Scientist: The target is the Tir chaperone protein CesT from Chromobacterium: MHDLTAFHHCAAELLRHLGFDAPQPAAGQEVVSLTVEQRFTLHLGAIDQDSWFMQADLGDALPSPSAALLERALRGNQIAARPWQPVAALDTEGRLGCWLRLPSHGVDLPMLAAALDALIAAAEDLLGQAEAALPR

The starting nanobody, numbered sequentially along its chain, is: QVQLVESGGGLVQAGGSLRLSCGASGTTLPPFYMGWYRQASGKQRELVASILGDRIALYADSVKGRFTISRDNAKNTVYLQMNSLKPEDTAVYYCKAKLRRGDDVYEYWGQGTQVTVSS

Folding the sequences together gives this model.
Amino acid sequence: MHDLTAFHHCAAELLRHLGFDAPQPAAGQEVVSLTVEQRFTLHLGAIDQDSWFMQADLGDALPSPSAALLERALRGNQIAARPWQPVAALDTEGRLGCWLRLPSHGVDLPMLAAALDALIAAAEDLLGQAEAALPR
Amino acid sequence: QVQLVESGGGLVQAGGSLRLSCGASGTTLPPFYMGWYRQASGKQRELVASILGDRIALYADSVKGRFTISRDNAKNTVYLQMNSLKPEDTAVYYCKAKLRRGDDVYEYWGQGTQVTVSS
């Protein structure tokens, strides 16, 4: 049976660490979502007993990403010497985003906060590149 | 003396829109958290939307896509844009703020503003 107790506890702790009043998740809730500056949505979710994810969904901000933007996103996926390197991807609906996989254990709150910061920075970089490409 | 004052409530037909605002006075320290809560008759107060600084927002599932929380970059004012209103959104809406002074966090509530959505 998939037990979400650890995920709910850690998600609530992260939200409270950030400063939110963290509401009690529904018993089967597998994803917690945040909106950043009205530009994109962040999802924290459970994959299985041992793995969680963080994902930035840019689909609403970039409903039709250009080929040039997608090429830069792929170039950004090249292996780099960083603690957290989000992966840019398209989903089956063509929505652009980026994501991280996290272990469910052995990760403390400072590491979770750093992973979240890295994800936000990656999402903002993609949005900034799309905005810079617009005609003047 | 810190005070939170809500405004913008009222009566609106289903499908309509309202914009709530909440100003914090009596402090030179900007709150690091501001949020909107609501309490329908006979129910417990529930979180609707909250924002850390002016950057990261958390929404209740029942209002995602319809409500937007925002905040003036320089100010102690938070807004709630409520679109596509439904009768079940009828409630008294309260503003909350958290201020940090040293290691201590102080929480403040407004008096509330009534929102009524008719069918």

Colleague: Every structure and binding outcome here comes from prediction, and none is measured.

Scientist: The first candidate changes the binder's Y to R at position 33 in CDR1, L to E at 58 in CDR2, and K to M at 96 in CDR3. What happens?

Colleague: It is predicted to bind far worse. Originally, binder Y33 and L58 rest against target F20, L58 also meets target L34, and binder K96 pairs with target D21. The candidate has no reliable pose. Charging two hydrophobic contacts and removing a salt bridge could each contribute.

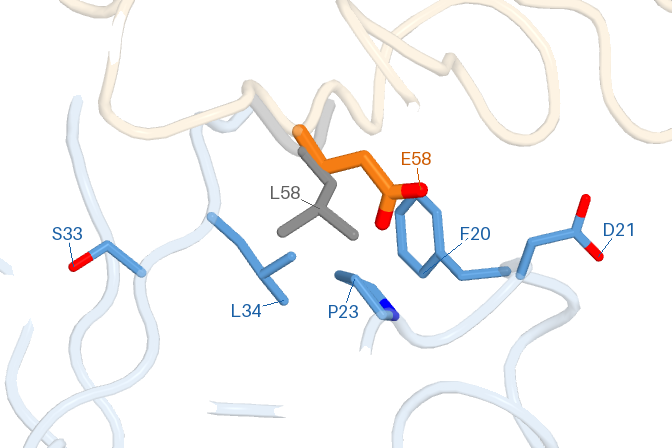
Binder L to E at position 58, overlaid on the earlier pose, with the old side chain gray, the new orange, and target residues including F20 and L34 blue. These views use one predicted model apiece and draw its polar contacts as dashes; only those that persist from model to model count as bonds in the text.

Scientist: From the start again, what about T to D at position 28 in CDR1 and I to M at 56 in CDR2?

Colleague: This pair is predicted to bind better and becomes the incumbent. Position 28 has no steady contact either way. Binder M56 keeps isoleucine's contacts with target F20 and L34, while binder L58 gains target P23. Flexible methionine may fit this hydrophobic patch more comfortably, though neither substitution is tested alone.

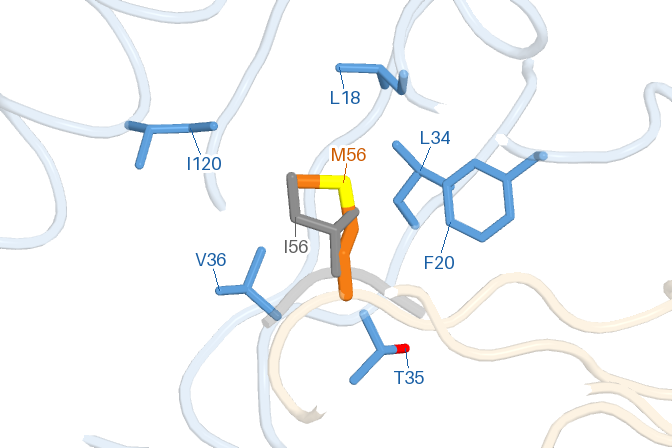
Binder I to M at position 56, with target F20, L34 and V36.

Scientist: And Y to N at position 33, with R to K at 55 in CDR2?

Colleague: Together they are predicted to be harmful. Binder N33 only grazes target F20, where tyrosine made firm contact. Binder K55 keeps the backbone hydrogen bond to target E37 but lacks arginine's salt bridge to target E124. Either loss might matter.

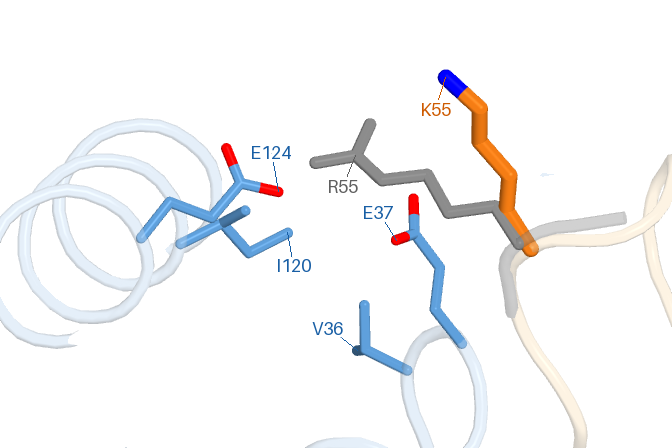
Binder R to K at position 55, with target E37 and E124.

Scientist: How do S to T at position 50 and Y to K at 59, both in CDR2, fare?

Colleague: That candidate is predicted to bind worse than the incumbent. Both positions only skim the target before and after, and binder Y33 even gains a hydrogen bond to the backbone of target D21. The contacts don't explain the decline.

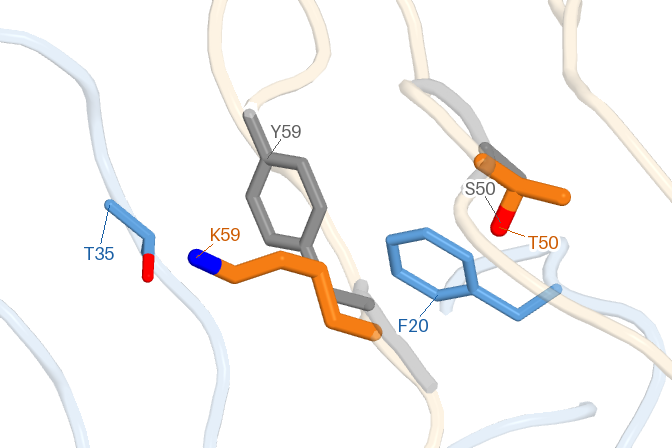
Binder S to T at position 50 and Y to K at 59, with target F20 and T35.

Scientist: What about S to E at position 50, with K to R at 98 in CDR3?

Colleague: The combination is predicted to be harmful. Binder R98 preserves lysine's bonds to target G19 and D21. Binder E50 reaches further than serine, meeting target F20 and hydrogen bonding to the target backbone at D21 and A22. But its negative charge sits close to that of D21, and repulsion may outweigh those gains.

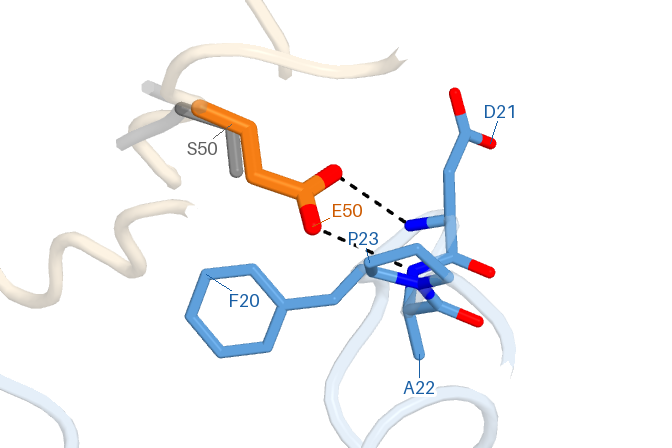
Binder S to E at position 50, with target F20, D21 and A22.

Scientist: Suppose we take L to F at position 52 in CDR2 and Y to D at 59?

Colleague: The nanobody is then predicted to bind much worse, with no dependable placement. In the incumbent, L52 lies against target L18, G19 and F20, while binder Y59 just brushes target T35. A rigid ring might crowd that target loop, but the new aspartate could also be responsible.

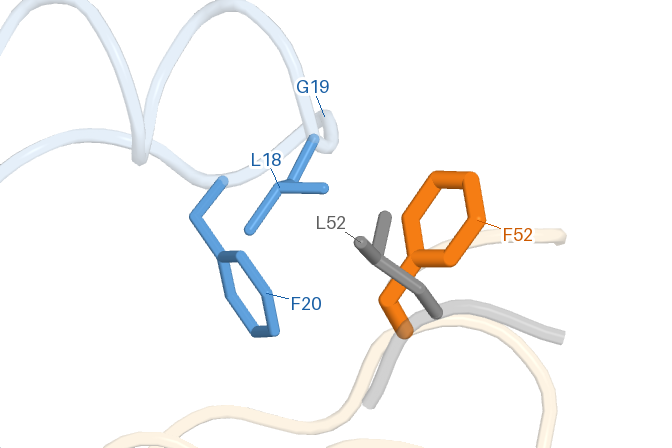
Binder L to F at position 52, with target L18, G19 and F20.

Scientist: What comes of D to E at position 54 in CDR2 and L to K at 58?

Colleague: They are predicted to be very harmful, leaving the pose uncertain. Binder D54 hardly reaches target E37, whereas binder L58 nestles among target L15, F20, P23 and L34. Putting a charge into that nonpolar cluster seems the likelier problem.

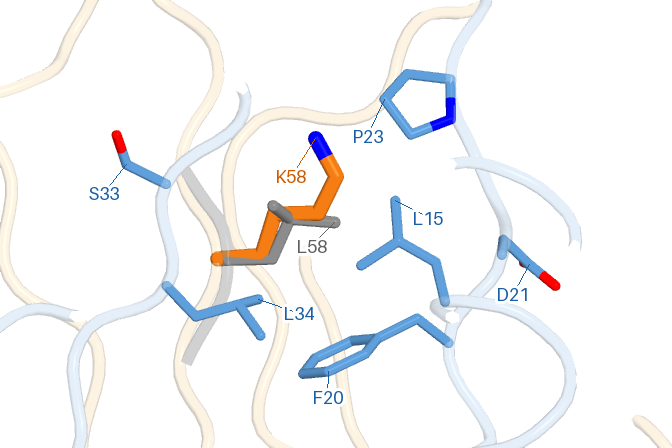
Binder L to K at position 58, overlaid on the earlier pose, with target L15, F20, P23 and L34.

Scientist: And L to R at position 52, with A to V at 57 in CDR2?

Colleague: These are predicted to be helpful, and both carry forward. Binder R52 still leans on target F20 and adds a hydrogen bond to the backbone of target L18, plausibly suiting arginine's long stem and polar tip. Binder V57 keeps the backbone bond to target T35. Elsewhere, binder M56 gains target V36, and binder R55 loses its backbone bond to target E37. The credit can't be divided between the substitutions.

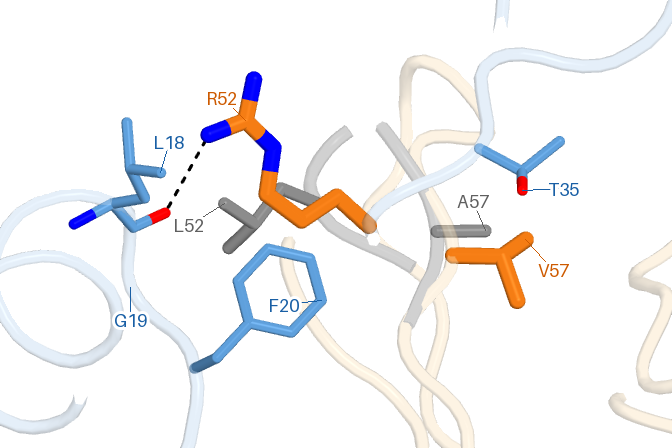
Binder L to R at position 52 and A to V at 57, with target L18, F20 and T35.

Scientist: What of Y to R at position 33, R to Y at 55 and V to R at 57?

Colleague: Against the new incumbent, this is predicted to bind far worse. Beforehand, binder Y33 contacts target F20, binder R55 is peripheral, and binder V57 pairs with the backbone of target T35. Afterward, no pose is trustworthy. Both candidates with arginine at 33 lose their pose, hinting that charge fits poorly there, though both carry other substitutions.

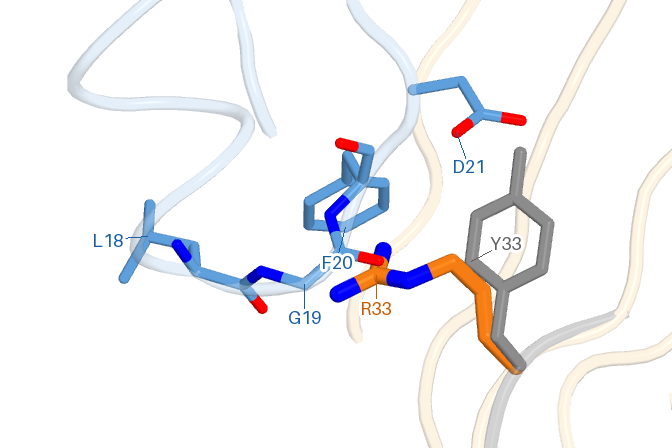
Binder Y to R at position 33, overlaid on the earlier pose, with target G19, F20 and D21.

Scientist: How about Y to Q at position 33 with K to R at 98?

Colleague: That pair is predicted to be very harmful. Yet binder Q33 retains contact with target F20 and adds a hydrogen bond to the backbone of target G19, and binder R98 keeps lysine's partners. Binder L58 loses target P23, but the contacts offer little explanation for so large a drop.

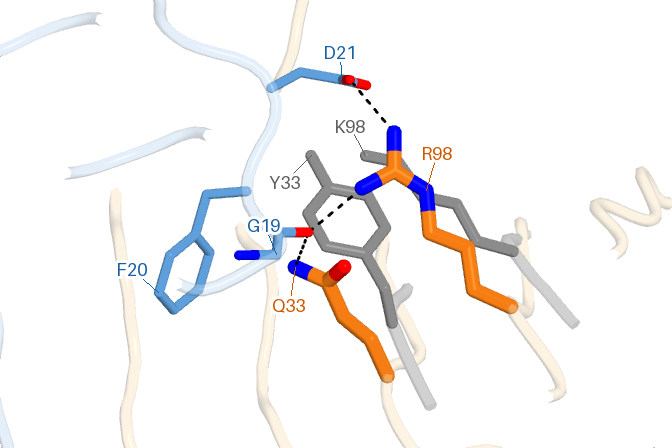
Binder K to R at position 98 and Y to Q at 33, with target G19, F20 and D21.

Scientist: Then Y to P at position 33, S to D at 50 and L to V at 58?

Colleague: This candidate is predicted to bind much worse. Binder P33 gives up target F20, and the shorter binder V58 no longer reaches target L15. Binder D50 bonds to the backbone of target D21 but brings like charges together, as glutamate did. Thinner packing and repulsion may both contribute.

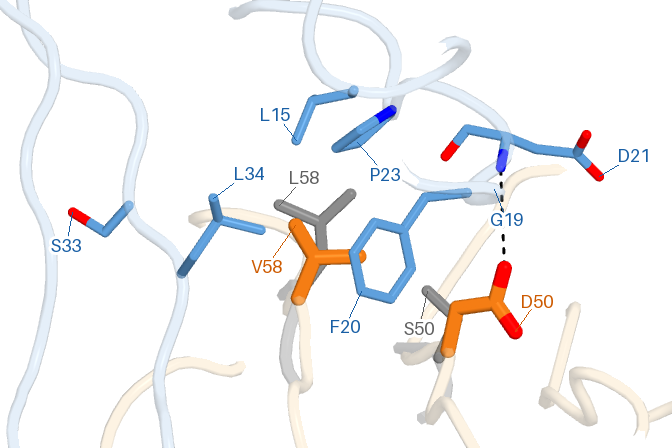
Binder L to V at position 58 and S to D at 50, with target L15, F20 and D21.

Scientist: What follows from M to F at position 56, V to L at 57 and L to A at 58?

Colleague: The trio is predicted to be strongly harmful, and no convincing pose emerges. The incumbent's M56 and L58 share target F20 and L34, flanking the backbone bond to target T35. Alanine removes much of one side chain and phenylalanine stiffens the other, so shape probably matters as well as hydrophobicity.

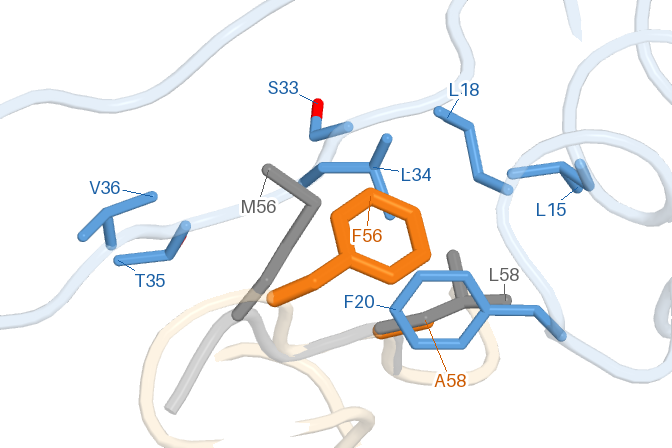
Binder M to F at position 56 and L to A at 58, overlaid on the earlier pose, with target L15, F20, L34 and V36.

Scientist: And V to I at position 57 with L to D at 58?

Colleague: It is predicted to bind far worse and cannot be placed reliably. Isoleucine could in principle keep valine's backbone bond to target T35. Suspicion falls more on aspartate, which is short and charged where leucine fills the target's hydrophobic patch.

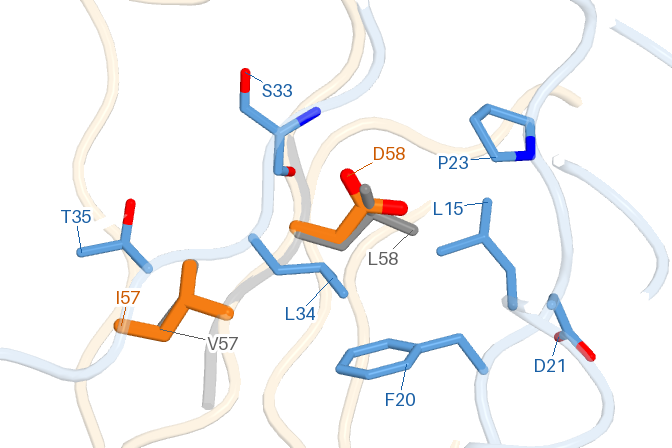
Binder L to D at position 58 and V to I at 57, overlaid on the earlier pose, with target F20, L34 and T35.

Scientist: What about Y to V at position 33, R to K at 55 and V to A at 57?

Colleague: This set is predicted to bind better and becomes the incumbent. Binder V33 sits against target G19, where tyrosine met target F20. Binder K55 stays peripheral, binder A57 keeps the backbone bond to target T35, and binder L58 loses target P23. These contacts don't readily explain the gain, and no single substitution can claim it.

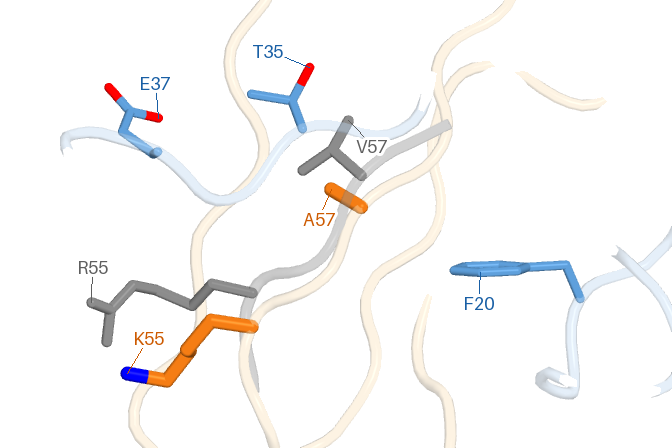
Binder V to A at position 57 and R to K at 55, with target F20, T35 and E37.

Scientist: How do S to L at position 50, R to I at 52 and K to F at 55 compare?

Colleague: They are predicted to be very harmful, with no credible pose. Binder S50 now lies against target F20, so leucine may crowd it. Isoleucine cannot reproduce arginine's side-chain hydrogen bond to target L18. Binder K55 only brushes target T35 and V36, so phenylalanine's role is unclear.

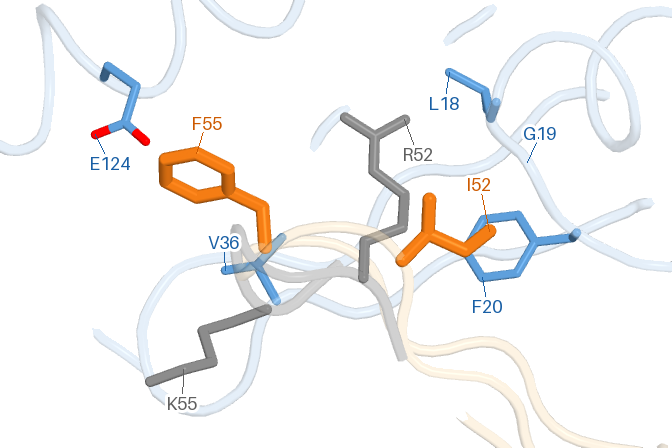
Binder K to F at position 55 and R to I at 52, overlaid on the earlier pose, with target L18, F20 and V36.

Scientist: And R to A at position 52, with K to R at 55?

Colleague: The result is predicted to bind much worse. Binder R55 regains its backbone bond to target E37 and salt bridges to target E37 and E124. However, binder A52 keeps only target F20, losing target L18, and binder M56 trades target V36 for L18. Those salt bridges apparently cannot make up for losing arginine at 52.

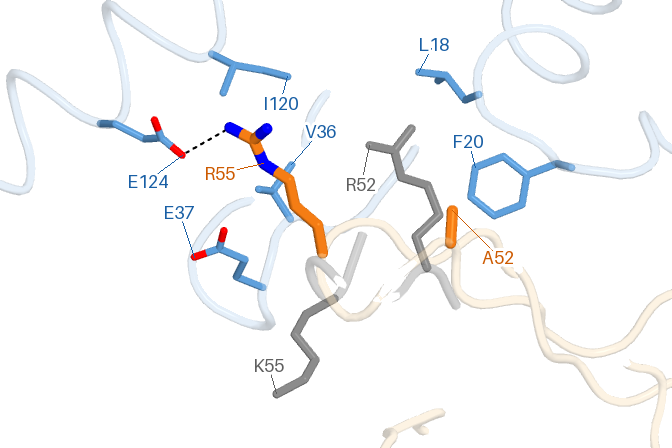
Binder K to R at position 55 and R to A at 52, with target L18, F20, E37 and E124.

Scientist: What about F to M at position 32 in CDR1, with R to I at 52?

Colleague: This is predicted to bind far worse, and its placement is unresolved. Binder F32 scarcely meets target G19, so losing binder R52's hold on target L18 is the more plausible cause, although position 32 might help shape CDR1.

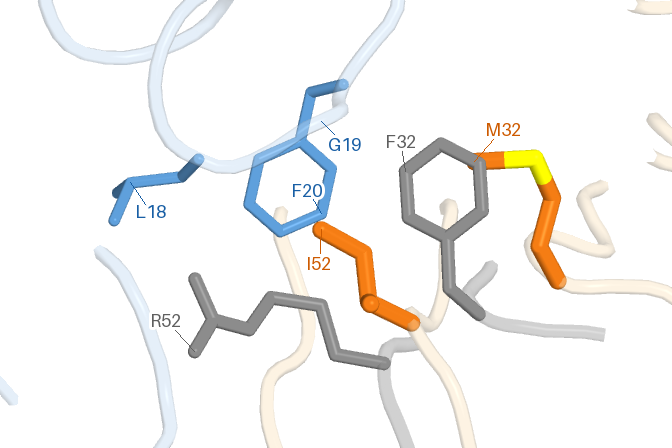
Binder R to I at position 52 and F to M at 32, with target L18, G19 and F20.

Scientist: Which design comes out best overall?

Colleague: The incumbent, which is predicted to bind far better than the start and has a confidently modelled interface. It carries T to D at position 28, Y to V at 33, L to R at 52, R to K at 55 and I to M at 56: QVQLVESGGGLVQAGGSLRLSCGASGTDLPPFVMGWYRQASGKQRELVASIRGDKMALYADSVKGRFTISRDNAKNTVYLQMNSLKPEDTAVYYCKAKLRRGDDVYEYWGQGTQVTVSS

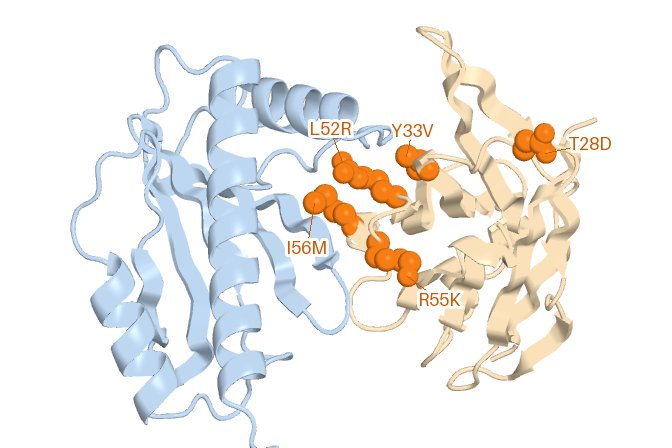
The whole final complex, with the target pale blue, the binder pale orange, and side chains that differ from the start as orange spheres.

Scientist: So what does this target want from a binder?

Colleague: The predictions favor hydrophobic cover for target F20 and L34, supplied by binder M56 and L58, with the backbone of binder A57 bonded to target T35. They favor arginine at binder position 52, reaching the backbone of target L18, small serine at 50, and valine or tyrosine at 33. Binder K96, K98 and framework Y37 supply charged and polar partners for target D21, while framework L47 covers target P23.

Since substitutions come in groups, the warnings are inferences. The predictions argue against charging or shortening binder position 58, replacing R52 with alanine or isoleucine, putting an acid at 50, or placing arginine, an amide or proline at 33. Salt bridges from binder position 55 appear dispensable.